A nanobody against a Rhodobacterales cyclic nucleotide-binding domain

The surface covered by the binder ran from the target's N-terminal segment across several strands to neighbouring helices, and mixed hydrophobic side chains with acidic ones. The target was a cyclic nucleotide-binding domain-containing protein from Rhodobacterales, and the binder was a 116-residue nanobody. Every structure here was computed, and every verdict on binding came from a prediction rather than a measurement.

Target sequence: MQIFEDALVRDFAKGDVLFRQGDPVRSMFLISAGSVALERPLKDGGLLTLQVAGPGAALAEASLFAETYHCDAVARSDAYVAVLSRAKFVAALRQWPDASMSLVEMHAKAVQAQRAD

Starting nanobody: QVQLQESGGGLVQAGGSLRLSCVASGRLYGFFDTVWFRQAPGKERKFVAAILGRKTRLAESVKGRFTISRDNAKNTVHLQMNSLKPEDTAVYYCHSLELLLLQVYWGKGTQVTVSS

The predicted pose of the binder on its target:
Amino acid sequence: MQIFEDALVRDFAKGDVLFRQGDPVRSMFLISAGSVALERPLKDGGLLTLQVAGPGAALAEASLFAETYHCDAVARSDAYVAVLSRAKFVAALRQWPDASMSLVEMHAKAVQAQRAD
Amino acid sequence: QVQLQESGGGLVQAGGSLRLSCVASGRLYGFFDTVWFRQAPGKERKFVAAILGRKTRLAESVKGRFTISRDNAKNTVHLQMNSLKPEDTAVYYCHSLELLLLQVYWGKGTQVTVSS
Repeated sequence: MQIFEDALVRDFAKGDVLFRQGDPVRSMFLISAGSVALERPLKDGGLLTLQVAGPGAALAEASLFAETYHCDAVARSDAYVAVLSRAKFVAALRQWPDASMSLVEMHAKAVQAQRAD
Repeated sequence: QVQLQESGGGLVQAGGSLRLSCVASGRLYGFFDTVWFRQAPGKERKFVAAILGRKTRLAESVKGRFTISRDNAKNTVHLQMNSLKPEDTAVYYCHSLELLLLQVYWGKGTQVTVSS
């Protein structure tokens, strides 16, 4: 069975937008190379950079069950990003319970590491 | 944990061929999905080729000269490089995507040098 048959490694040039705050969540992103800034526009016209994500970072993972993205994601450099359908990702987790448990374990460990500081 | 090992690099004359291999050890879910990047001295890593599921993609600069394939029985991905040019000289990196776990892995790289 083909998992993520529609997944693609996509090119994003510096300045390209991956998603905007308020857009419906349809995709998740895994950064292969380059960097992506998570940003929120300010009322005075300024820009708040929340995070700069590099290789290995997953974007919009926390939004799997949200309706819309909570920030903008903008390529800070030329970037190569795997784009995954949210619906197909959720469906694949149901087909692979061992992978689902591994993902849960990884997130639980990350939460515990944050609390230990 | 997945570890990646590249092999097959070396010195070759322009017009020659090399076959790079990337072998994965560890548990993989689904296909061994792989992206090849290369990095020339003083330059950024650049995309070369990808095999993701059953789909392949090649950079424009290598179309018609390179092919990418997978041997699932050996957890191995190959990059066949034909008609090599001096501008193909770089360290070639194997990069694996474990999409179900949202993880990426990198090999240490293998040097390819194409003399004129």

Numbering ran sequentially along each chain, without an antibody scheme. Every replacement was made in the binder, and the parent sequence means the best design up to that point.

1. The Y29D/R57L design was built from the starting sequence and was predicted to be a far weaker binder. In CDR1, Y29 had rested against target W96, D98 and A99. In CDR2, R57 had formed a salt bridge with target D11 and a hydrogen bond to the V9 backbone. Leucine could make neither bond, and aspartate may have been repelled by target D98, but no reliable pose emerged to show which mattered.

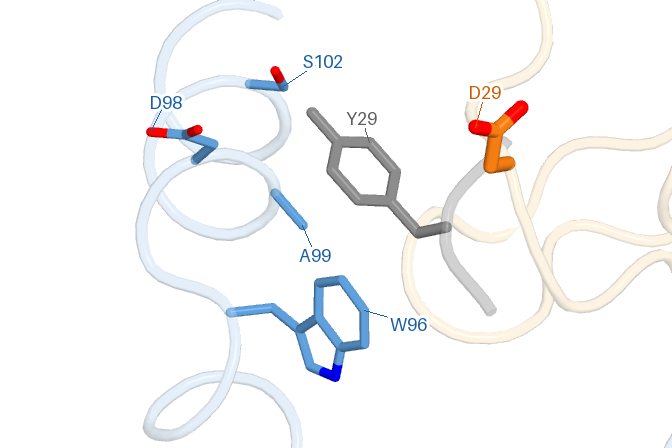
Y29D laid onto the earlier design's pose near target W96, D98 and A99, with the old side chain gray, the new one orange and target residues blue. In every panel, a dashed line is a polar contact in that particular model; the text goes by what most predictions agree on, which may be fewer bonds.

2. In predicted binding, Y29V/L99M fell far short of the parent sequence. Valine removed the aromatic ring beside target W96, while flexible methionine replaced a CDR3 leucine that had touched target F4 and L84. The complex could not be modelled with confidence, so hydrophobicity alone seemed insufficient at one or both positions.

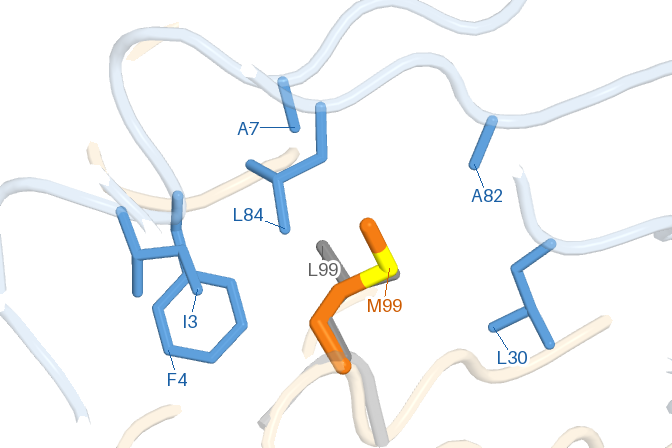
L99M with target F4, A7 and L84.

3. The binder with L101F/V104I was expected to bind more avidly than the parent sequence. Both positions lay in CDR3. L101 had touched target A99, S102, L103 and M106, whereas phenylalanine lay against D98, A99 and S102. Isoleucine kept valine's contacts with target L30 and G56 and added P55. Some contacts elsewhere lapsed, but the larger side chains may have fitted the surface better. The pair was carried forward, with the credit undivided.

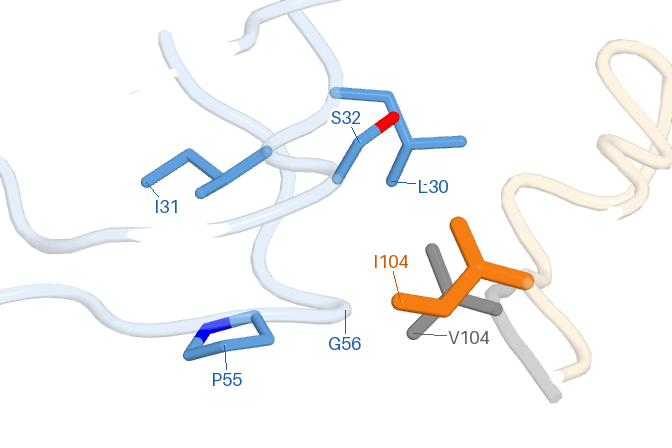
V104I with target L30, P55 and G56.

4. L102V, made on this new parent sequence, gave a much weaker predicted binder. The CDR3 leucine had reached target M28 and F89, and the variant had no dependable pose. Valine is one carbon shorter and branches next to the backbone, so it probably could not fill the same hydrophobic space.

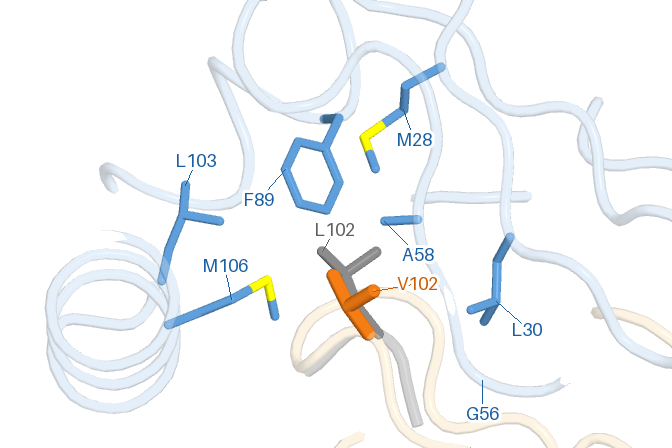
L102V with target M28, A58 and F89.

5. The modelled binding of L102I underperformed the parent sequence. Isoleucine kept target F89 but exchanged M28 for A58. Since leucine and isoleucine are isomers, the loss suggested that shape mattered here, with early branching a drawback shared by valine.

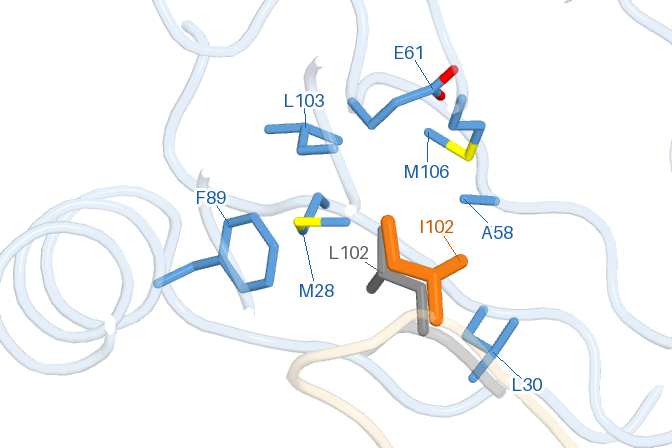
L102I with target M28, A58 and F89.

6. With L97Y/L100P, the binder was expected to bind far less avidly than the parent sequence. In CDR3, L97 had touched target A82, and L100 had lain among target F4, A92, W96 and A99. No trustworthy pose was obtained. Tyrosine may have crowded the strands, or proline may have distorted the loop while removing a hydrophobic anchor.

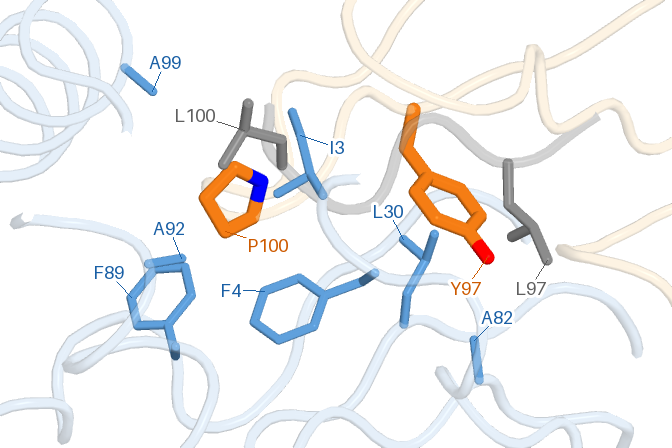
L97Y/L100P with target F4, A82, A92 and A99.

7. The L52G design came out as a stronger predicted binder than the parent sequence. The CDR2 leucine had contacted target L8 and V9, whereas glycine only grazed L8. New contacts appeared elsewhere: binder F31 met target W96, binder D33 met L8, and binder V35 met V9. The gain may therefore have come from neighbouring residues settling onto the target. G52 was retained.

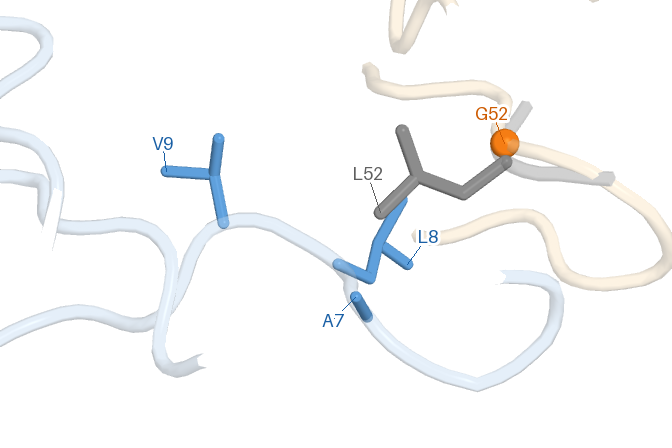
L52G with target A7, L8 and V9.

8. Predicted binding for L97F/F101M fell below that of the parent sequence. Phenylalanine at 97 kept target V9 and L30 and added L8 and A82, while methionine at 101 kept target A99 and S102 but lost D98. Other contacts formed, yet binder F31 left target W96 and binder L99 left F4. Extra bulk at 97 may have displaced these neighbours, or the ring at 101 may have been missed.

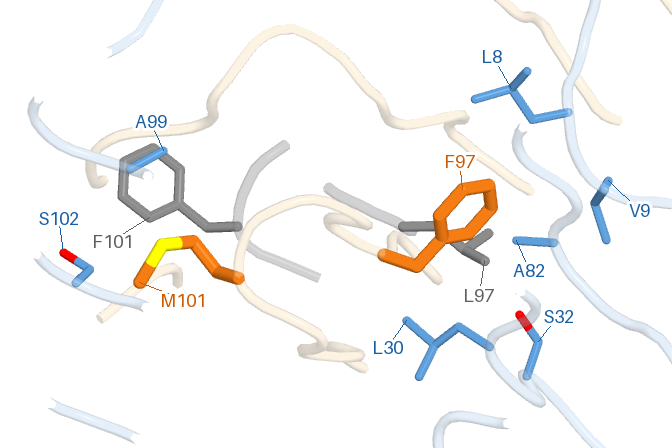
L97F/F101M with target V9, L30, A99 and S102.

9. The binder carrying R57I/E98D was expected to bind less avidly than the parent sequence. Isoleucine touched target L8 but gave up arginine's bonds to D11 and the V9 backbone. At CDR3 position 98, either acid merely brushed target L30. The lost polar bonds were the likelier cause, although neither replacement was tested alone.

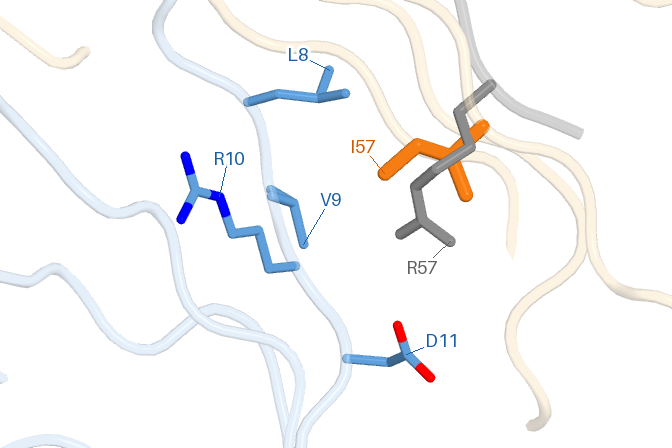
R57I with target L8, V9 and D11.

10. G52W/R54L was predicted to be neither stronger nor weaker than the parent sequence, which stayed in place. Tryptophan made fuller contact with target L8 than glycine had, while leucine at CDR2 position 54 lost the salt bridge to target E5. Binder L100 gained target F89, and binder F31 lost W96. These effects may have cancelled, but position 52 evidently had room for a large residue.

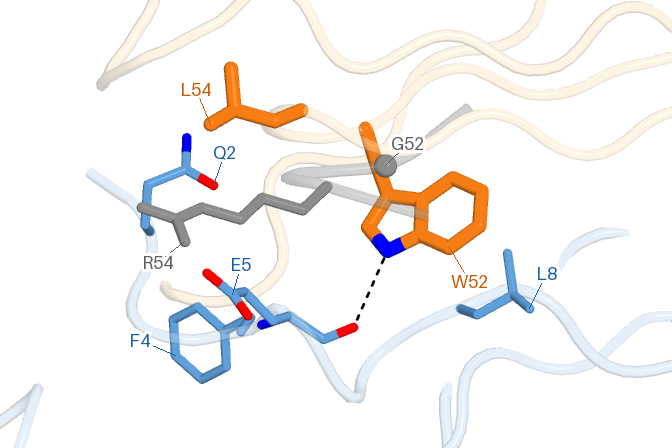
G52W/R54L with target E5 and L8.

11. In modelled binding, L100I/L102I trailed the parent sequence by a wide margin. Position 100 kept target W96 and A99 but lost A92, and position 102 traded target M28 and F89 for A58. The drop exceeded that of L102I alone on an earlier parent, suggesting that position 100 also suited leucine's shape.

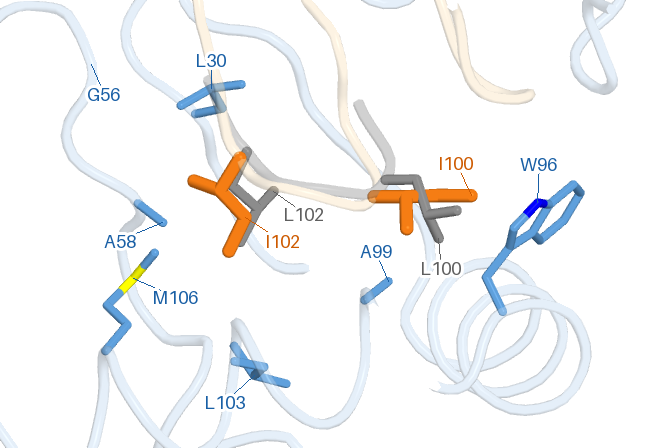
L100I/L102I with target A58, W96 and A99.

12. The G53S/L97K binder was expected to hold the target less tightly than the parent sequence did. In CDR2, glycine had skimmed target E5, and serine instead formed a hydrogen bond to target Q2. Lysine at 97 touched target A82 but lost V9 and L30. Placing a charge on this hydrophobic patch plausibly cost more than the new bond returned.

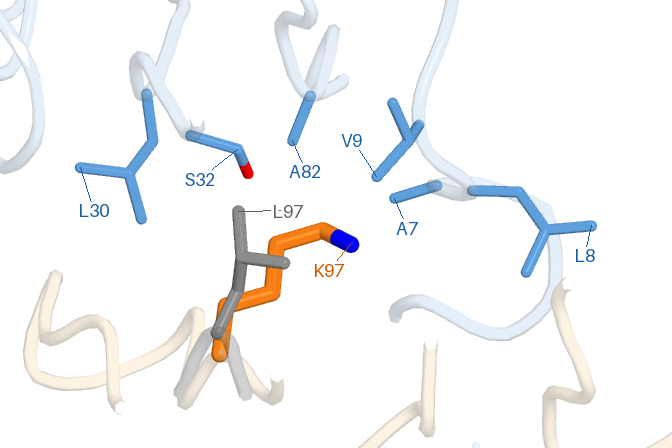
L97K with target V9, L30 and A82.

13. The K55R/L97G design was a weaker predicted binder than the parent sequence. Arginine in CDR2 kept lysine's contact with target D6 and added L8, while glycine at 97 made no lasting contact. Leaving target V9 and L30 uncovered was the more probable source of the loss.

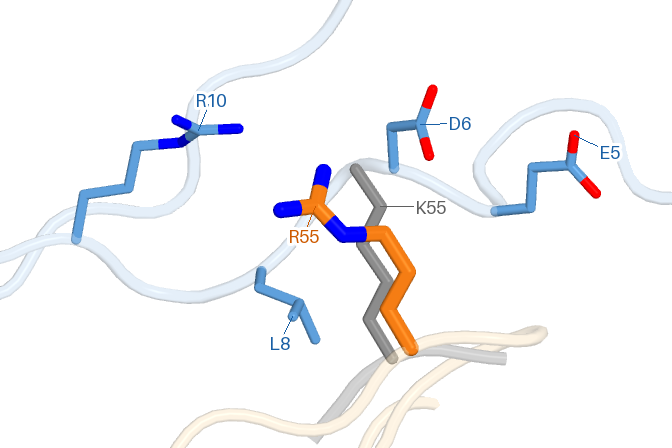
K55R with target D6 and L8.

14. Computed binding for D33F/L99W lagged far behind the parent sequence. Phenylalanine in CDR1 added target V9 and L84 to aspartate's contact with L8, and tryptophan added target F89 to leucine's F4 and L84. However, binder R54 lost its salt bridge to target E5, and binder L97 lost V9. Two large rings beside target L84 may have crowded the interface, though the contacts alone did not explain so large a drop.

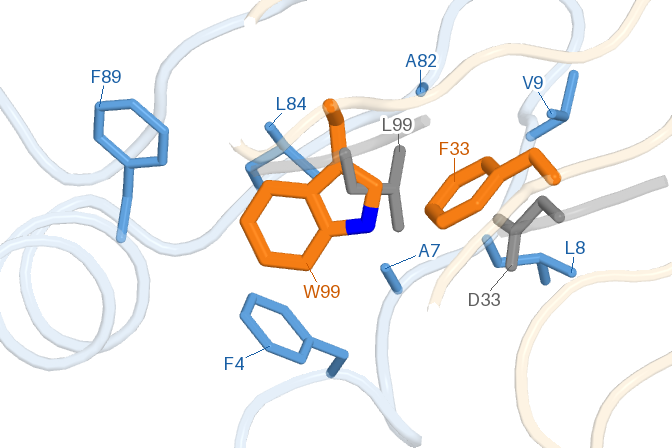
D33F/L99W with target F4, L8, L84 and F89.

15. The binder with G53D was expected to bind about as avidly as the parent sequence. Glycine had only skirted target E5, and aspartate was similarly marginal at target M1 and Q2. Binder R54 reached target Q2, and framework K46 formed a salt bridge with target D78, without net benefit. Position 53 appeared peripheral, and the replacement was not kept.

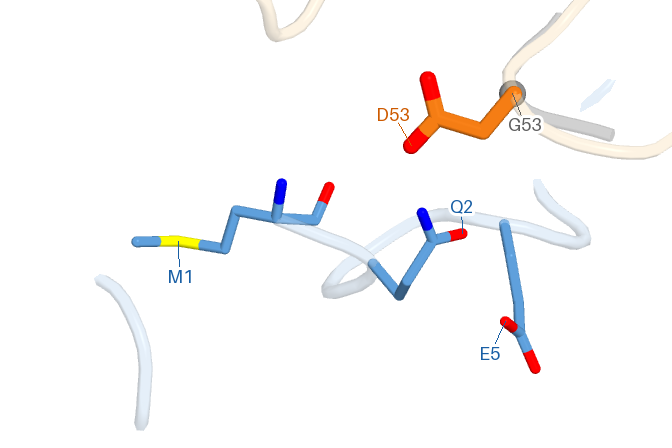
G53D with target M1, Q2 and E5.

16. D33Q/T56K was predicted to be a stronger binder than the parent sequence. Glutamine kept aspartate's contact with target L8 and added hydrogen bonds to the backbone of A7 and V9, as its longer, neutral amide can both donate and accept. At CDR2 position 56, lysine, like threonine, hardly met target L8. Binder K46 paired with target D78, while binder R54 parted from E5. Glutamine offered the clearer explanation, but it was not tested alone. Both replacements were kept.

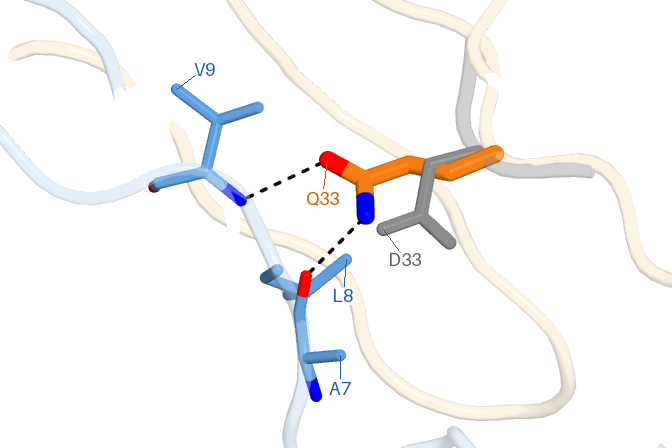
D33Q with target A7, L8 and V9.

The best design overall combined D33Q/L52G/T56K/L101F/V104I. It had a confidently modelled interface and was predicted to bind far better than the starting nanobody.

Final sequence: QVQLQESGGGLVQAGGSLRLSCVASGRLYGFFQTVWFRQAPGKERKFVAAIGGRKKRLAESVKGRFTISRDNAKNTVHLQMNSLKPEDTAVYYCHSLELLFLQIYWGKGTQVTVSS

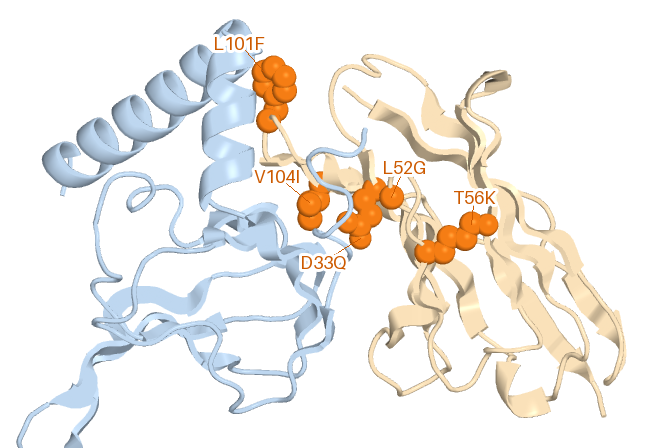
The whole final complex, with the target pale blue, the binder pale orange and side chains that differ from the start as orange spheres.

The predictions favored a closely fitted hydrophobic CDR3. Leucine was preferred at binder position 102, against target M28 and F89, the clearest result from single replacements. Paired replacements also pointed to leucine at 97 (target V9 and L30), 99 (F4 and L84) and 100 (A92, W96 and A99). F101 on the target helix and I104 near target P55 were favored together. Binder Y29 and F31 supplied aromatic rings against target W96. Framework F37 and F47 covered target Y80, and binder H95 bonded to target S32, though these three were never varied.

Along the target's N-terminal segment, the predictions favored polar partners: binder Q33 for the backbone of A7 and V9, and binder R57 for D11 and the V9 backbone. Glycine was preferred to leucine at binder position 52, and position 53 seemed tolerant. They argued against early branching or proline in place of the CDR3 leucines, against charge, glycine or rings at 97, and against removing Y29 or R57. Added bulk and extra contacts did not by themselves signal better predicted binding.